Designing a nanobody against a Flavobacteriaceae acetyltransferase

How does a protein grip a surface where glutamates lie among hydrophobic side chains and a few positive charges? Covering a hydrophobic group is usually favorable, but taking water away from a charge carries a cost unless a suitable partner replaces it. That is the problem at this largely helical site on ribosomal-protein-serine N-acetyltransferase from Flavobacteriaceae.

The target sequence is: MYNFTIRLLTVEDTEVFFELIQNNKSRLEDFFAGTIKYTQTKESTLNYCKTIESKIKQRAYYPYLIFNNEELIGFIDFKNIDWSIPKAELGAFIDINFEGKGIITKSFTTLLESVVKTHGFKKLFCRISQRNVKSIALAERCGFCLEGTITKDYRTTNGELIDLNYYGKQL

The starting binder, a nanobody, is: QLQLVESGGGLVQAGGSMRLSCAASRNPDFTYVGWHRQAPGKQRELVAKIILSWIYYADSVKGRFTISRDNTKNTVYLQMNSLKVEDTAVYYCAALVKGRASRYWGQGTQVTVSS

A model of the two together, with the target as the first chain:
Amino acid sequence: MYNFTIRLLTVEDTEVFFELIQNNKSRLEDFFAGTIKYTQTKESTLNYCKTIESKIKQRAYYPYLIFNNEELIGFIDFKNIDWSIPKAELGAFIDINFEGKGIITKSFTTLLESVVKTHGFKKLFCRISQRNVKSIALAERCGFCLEGTITKDYRTTNGELIDLNYYGKQL
Amino acid sequence: QLQLVESGGGLVQAGGSMRLSCAASRNPDFTYVGWHRQAPGKQRELVAKIILSWIYYADSVKGRFTISRDNTKNTVYLQMNSLKVEDTAVYYCAALVKGRASRYWGQGTQVTVSS
């Protein structure tokens, strides 16, 4: 049965994080280009994870790993944080074997609420490509609403500029 | 049934040296090996760790302690030099196996540094 837990990424997670990214690279390339760029090898991933620990101390970036019964199945990160509000941009990825299940959506919402309570964010937003129908559906199920579309707001790993839909959730 | 067993602890005078060993019962693919310690009434703290080619030391032990590993013996070592009374603690070996979320811990070995 499913038992989801979430905790901050640490440098100790370097290899398991590297493997998650490499095993799902084709699904991540258009939506997590920065993460892909810095995780091409185990050594670059180690350096990336060290940088992340510094950013956590600076309150600039919070990557959380999602586990199901000790198996890493995804991650949620909080970035582009404006502490004057406070608000944060959310990115999320979950393994394909855990997509499309109503139980997962409810469990994901609960995990997100716990993490948000820890940091005190009053608004979350996510920028989602129109192509990413599954992420749009998940965001809507989790209470995010479309607030606008920003043209040419993201450069993919192959250099293409794409439009992003801005979804927001008041907390 | 992976087991980590620490040895080498005991009583030592301040300024002395001691080497701790941590033997693993099997040789899985470790992604992390490290030493932690817990002094009386304190929380467990990281002492030293190895991740890939990177070695980290806590500021309190830097220059005095050296972590190493011998993959042929499935053993992790902690060489402790210039020991201080504040190094008194139970020392725990820890490891993370590839594909696992949780660390494996040894039972701990007592190190007591007398003045």

All structures and binding outcomes here are computed, and none is measured. Residues are numbered sequentially along each chain, without an antibody numbering scheme. Each round alters the running best, which is replaced only when a variant ranks better.

Round 1. What happens with Leu96Ile, in the binder's third binding loop, CDR3?

Prediction: The change improves the ranking and is carried forward. Leucine only grazes target Glu12, whereas isoleucine, which branches closer to the backbone, rests against it. Closer packing may explain the gain, although binder Lys98 loses its salt bridge to target Glu19 and binder Ala101 its backbone hydrogen bond to target Arg7.

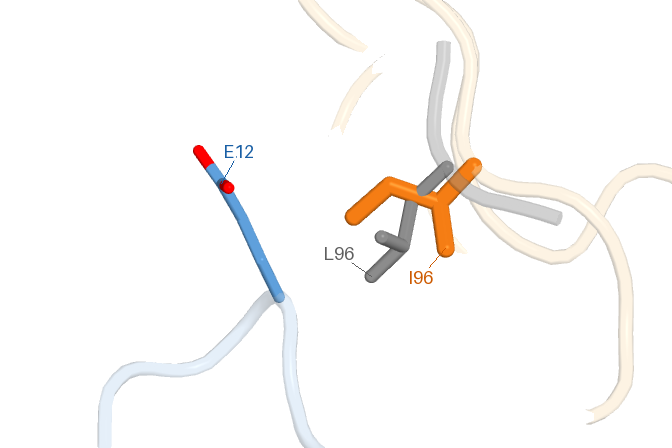
Leu96Ile is shown with target Glu12, the old side chain in gray, the new one in orange and the target in blue. Throughout, dashed lines are the polar contacts of just the one model drawn; the text goes by what most predictions agree on, which may be fewer bonds.

Round 2. How does Arg100Ser, also in CDR3, fare?

Prediction: It scores below the running best. Arginine only brushes target Val16 and Glu70, yet with serine the binder cannot be placed reliably. Those light contacts do not explain the loss.

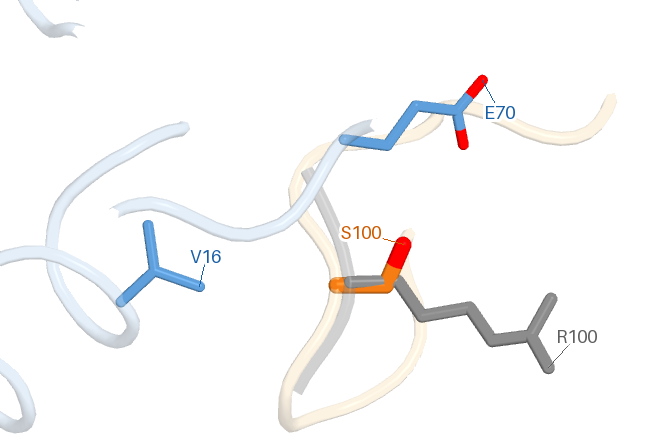
Arg100Ser is shown with target Val16 and Glu70.

Round 3. What does Ala101Gly do at the next position?

Prediction: It is predicted to impair binding. Alanine lies against target Phe67 while its backbone hydrogen-bonds to target Glu70; with glycine, the bound arrangement becomes uncertain. Removing the methyl group probably costs packing and loosens the loop.

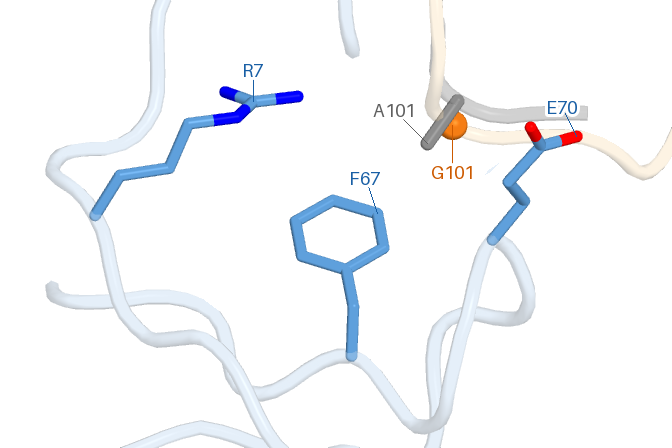
Ala101Gly appears with target Arg7, Phe67 and Glu70.

Round 4. What follows from Arg100Ser/Arg103Leu in CDR3?

Prediction: The pair ranks far worse. Leucine cannot form the salt bridge that binder Arg103 makes with target Glu12, and no dependable complex emerges. The drop exceeds that of Arg100Ser alone, suggesting that the charge at position 103 matters.

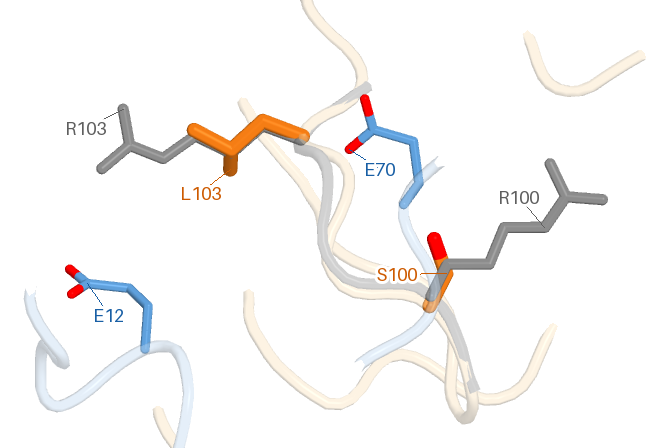
Arg100Ser/Arg103Leu is drawn with target Glu12 and Glu70.

Round 5. In CDR1, what is the effect of Thr31Ser?

Prediction: The ranking is about the same, so threonine stays. Both side chains sit against target Glu15, and threonine's extra methyl group appears dispensable.

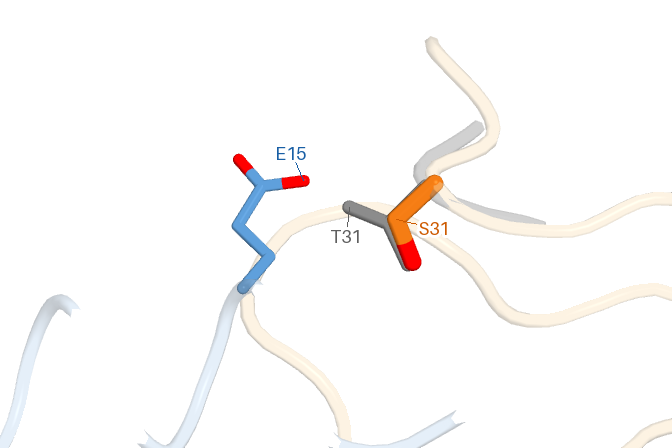
Thr31Ser is shown beside target Glu15.

Round 6. In CDR2, how does Ser53Asp compare?

Prediction: It scores roughly level with the running best and is not adopted. Serine hydrogen-bonds to target Glu43, while aspartate finds no lasting partner. That bond seems to contribute little, perhaps because water can replace it.

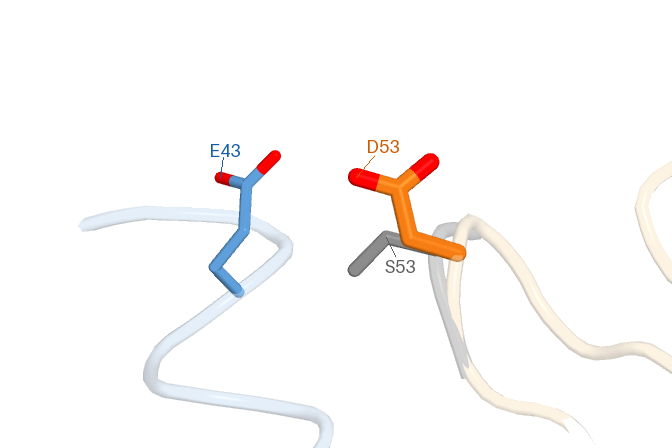
Ser53Asp appears with target Glu43.

Round 7. What about Ile51Leu/Arg100Lys, spanning CDR2 and CDR3?

Prediction: This variant ranks worse. Binder Ile51 nestles against target Val11, Glu12 and Leu46, while binder Arg100 skims target Val16 and Glu70. Afterward, the binder's placement is uncertain. Both changes conserve chemical character, so shape may matter, but neither can be singled out.

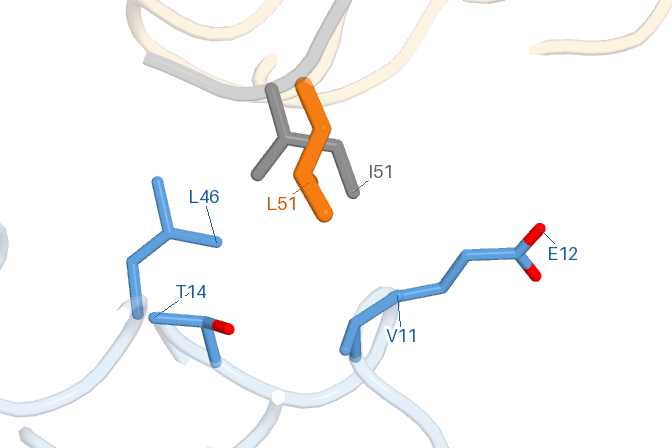
Ile51Leu is drawn with target Val11, Glu12, Thr14 and Leu46.

Round 8. How does CDR3 respond to Gly99Ile?

Prediction: The design scores below the running best. Glycine lightly touches target Glu70, whereas isoleucine holds no steady contact. Binder Lys98 regains its bridge to target Glu19, but binder Ala101 and Ser102 lose their backbone hydrogen bonds to target Glu70. Glycine may permit a loop shape that supports those bonds.

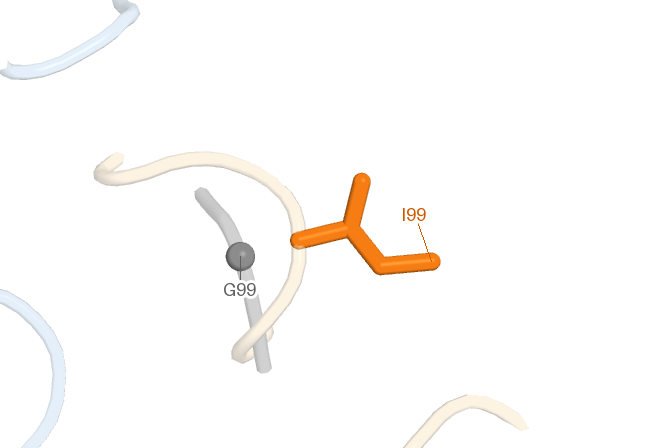
Gly99Ile is shown with no target residue near enough to draw.

Round 9. What does Lys98Gln do in the same loop?

Prediction: It is predicted to impair binding. Lysine sits near the like charge of target Lys42; glutamine removes that pairing and hydrogen-bonds to target Glu15. However, binder Ala101 loses its backbone bond to target Glu70. That loss, or reduced attraction to an acidic surface, may outweigh the local gain.

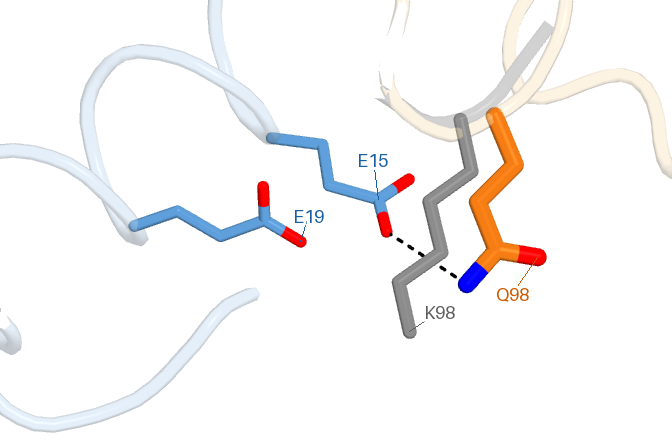
Lys98Gln appears with target Glu15 and Glu19.

Round 10. Where does Tyr32Asn, in CDR1, leave the design?

Prediction: Its rank is essentially unchanged, and tyrosine stays. The ring leans on target Glu12, which asparagine scarcely reaches. Binder Lys49 gains a salt bridge to that glutamate as binder Ala101 loses its backbone bond to target Glu70, so gains and losses may cancel.

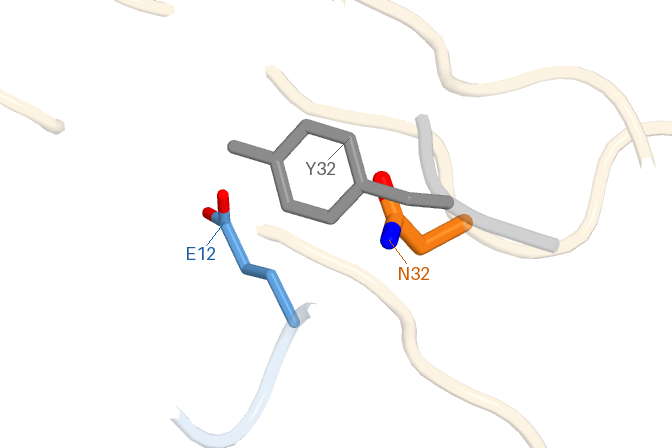
Tyr32Asn is shown with target Glu12.

Round 11. How does Ala101Lys fare in CDR3?

Prediction: It ranks worse. Lysine retains alanine's contact with target Phe67, engages target Glu70 more extensively and adds a hydrogen bond to target Thr5. The contacts do not explain the result, though confining a long, charged side chain beside an aromatic ring may be costly.

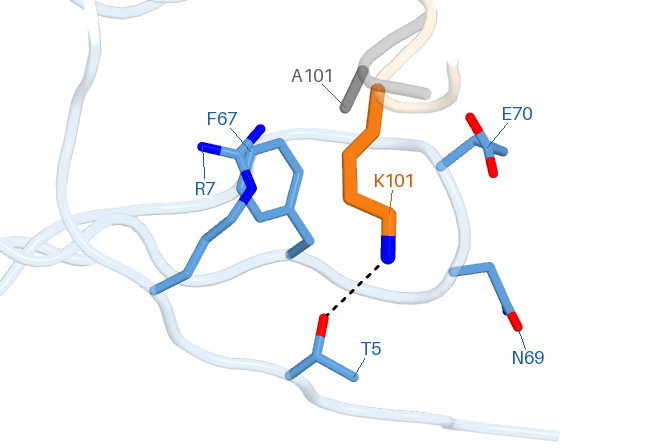
Ala101Lys is drawn with target Thr5, Arg7, Phe67, Asn69 and Glu70.

Round 12. What comes of Thr31Ser/Ser102Thr, in CDR1 and CDR3?

Prediction: The pair roughly ties with the running best and is set aside. Binder position 31 still meets target Glu15. Binder Thr102 keeps a side-chain hydrogen bond to target Glu70, but the backbone bonds from positions 101 and 102 disappear. Losing them evidently does not always lower the rank.

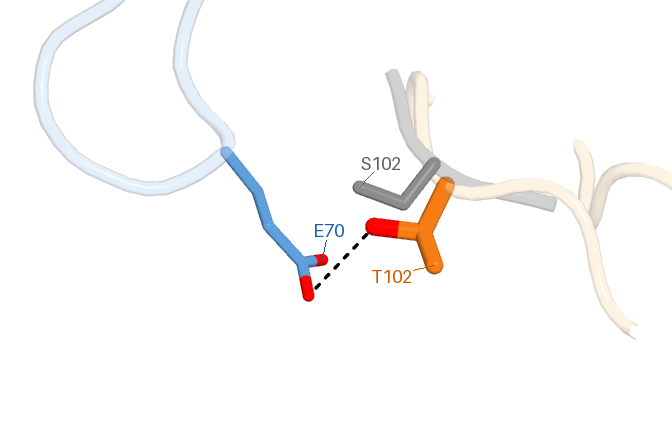
Ser102Thr appears beside target Glu70.

Round 13. What is the effect of Tyr32Lys in CDR1?

Prediction: It scores far below the running best. Tyrosine's packing against target Glu12 gives way to an unreliable complex. Since asparagine is tolerated, loss of the ring seems an insufficient reason; lysine's length or charge may fit poorly, even near a glutamate.

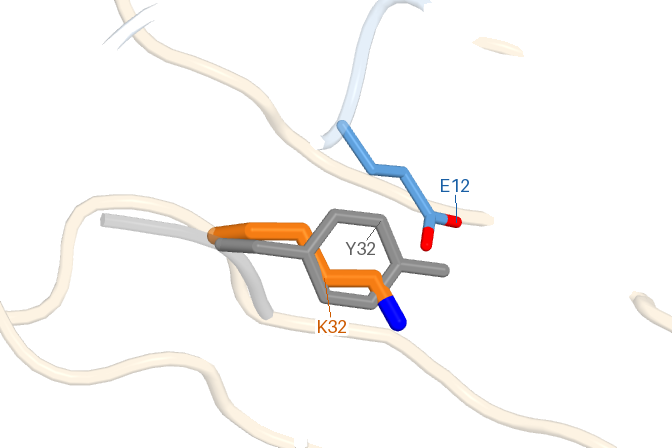
Tyr32Lys is drawn with target Glu12.

Round 14. And Thr31Leu, one residue earlier?

Prediction: It is predicted to impair binding greatly. Threonine rests on target Glu15, but the leucine variant has no convincing bound position. With serine tolerated, the likely difficulty is a larger, nonpolar group beside the carboxylate.

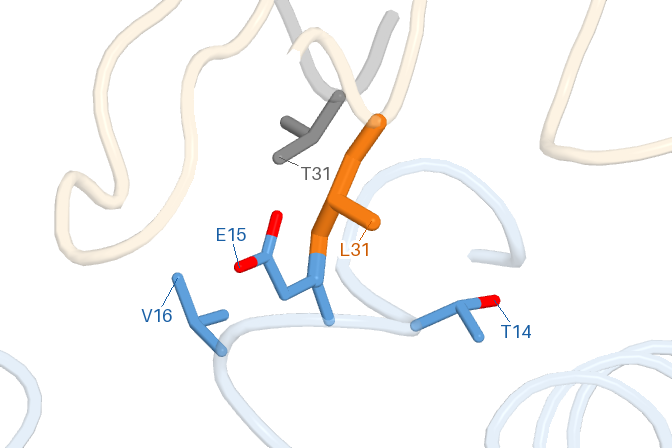
Thr31Leu is shown with target Thr14, Glu15 and Val16.

Round 15. What happens with Leu52Gln/Ala101Val, in CDR2 and CDR3?

Prediction: The pair scores above the running best, and both changes are carried forward. Leucine contacts target Lys42, Glu43 and Leu46; glutamine stays against Lys42 and Leu46 and hydrogen-bonds to the Lys42 backbone. Valine keeps alanine's contact with target Phe67 and backbone bond to target Glu70, adding packing against target Val16 and Glu70. Binder Ser53 loses its bond to target Glu43. Either change, or both, could supply the gain.

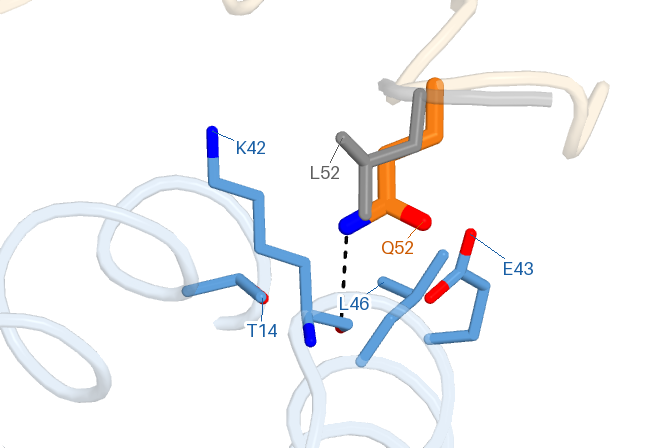
Leu52Gln appears with target Thr14, Lys42, Glu43 and Leu46.

Round 16. How does Arg103Lys compare in CDR3?

Prediction: It is predicted to improve binding and joins the running best. Lysine preserves arginine's salt bridge to target Glu12, and binder Lys49 now bridges to that glutamate too. The smaller charged group may leave room for another partner.

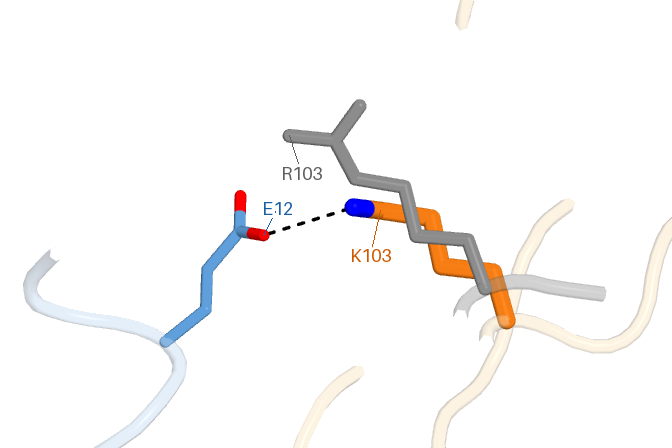
Arg103Lys is shown with target Glu12.

Round 17. What does Ser102Tyr/Lys103Arg do to that loop?

Prediction: The variant ranks far worse. Tyrosine lies against target Glu70 without serine's hydrogen bonds, arginine hardly reaches target Glu12 where lysine forms a bridge, and binder Gln52 loses its packing against target Lys42. Reverting position 103 presumably accounts for some of the drop, and the bulky ring may also displace the loop.

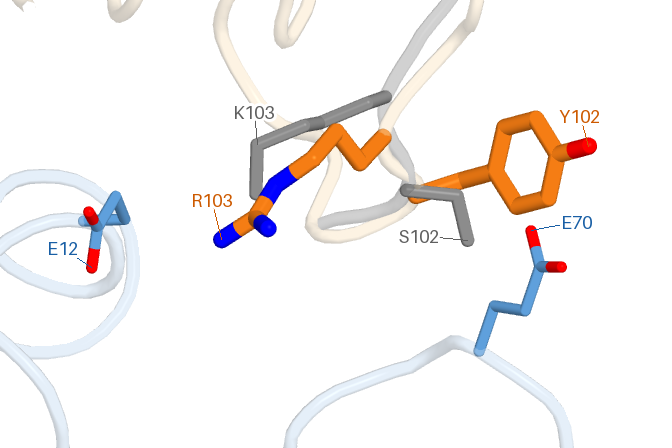
Ser102Tyr/Lys103Arg is drawn with target Glu12 and Glu70.

Round 18. What follows from Thr31Val/Ile96Val, in CDR1 and CDR3?

Prediction: It scores far below the running best. Binder Val31 still meets target Glu15 but lacks a hydroxyl, while binder Val96 loses isoleucine's by now faint contact with target Glu12. Binder Ile51 parts from target Leu46, although binder Arg100 settles against target Glu70. Lost polarity, looser packing or both may be responsible.

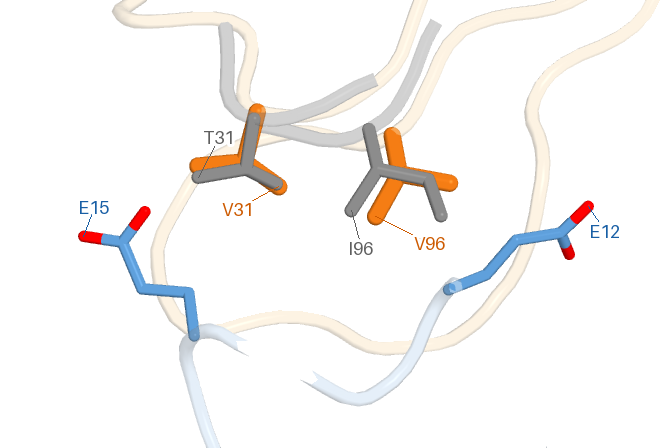
Thr31Val/Ile96Val appears with target Glu12 and Glu15.

The overall best is the round 16 design, Leu52Gln/Leu96Ile/Ala101Val/Arg103Lys. It ranks far better than the start, and its interface is predicted with moderate confidence.

Its sequence is: QLQLVESGGGLVQAGGSMRLSCAASRNPDFTYVGWHRQAPGKQRELVAKIIQSWIYYADSVKGRFTISRDNTKNTVYLQMNSLKVEDTAVYYCAAIVKGRVSKYWGQGTQVTVSS

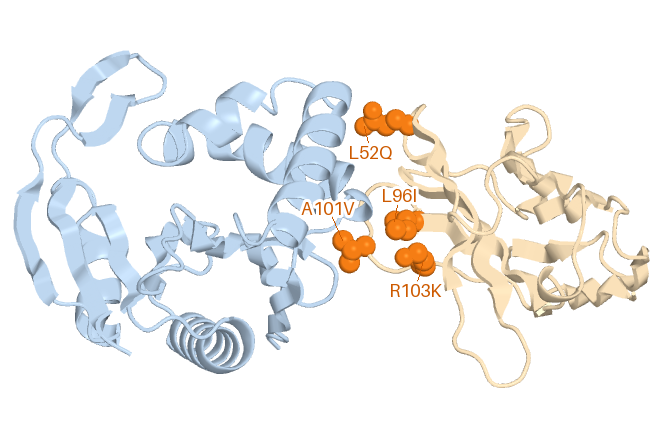
The whole final complex shows the target in pale blue and the binder in pale orange, with side chains that differ from the start as orange spheres.

What, then, does this target want? The predictions favor carefully placed positive charge: binder Lys49 and Lys103 pair with target Glu12, with Tyr32 alongside and isoleucine preferred to leucine at position 96. Binder Ile51 and the untested Trp54 cover target Val11 and Leu46. Binder Gln52 and Val101 are favored together, one offering an amide to the backbone of target Lys42, the other a compact hydrophobic group to target Val16 and Phe67. Small hydroxyl-bearing side chains suit binder positions 31 and 102, facing target Glu15 and Glu70 respectively.

The predictions also favor keeping binder Lys98, Gly99 and Arg100, and avoiding leucine at 31, lysine at 32, and glycine or lysine at 101. Valine at 31 or 96, leucine at 51 or 103, lysine at 100 and tyrosine at 102 are suspect, though each is seen only in a pair. On this acidic surface, an added positive charge or hydrogen bond is not enough to improve predicted binding; the side chain must also suit its position.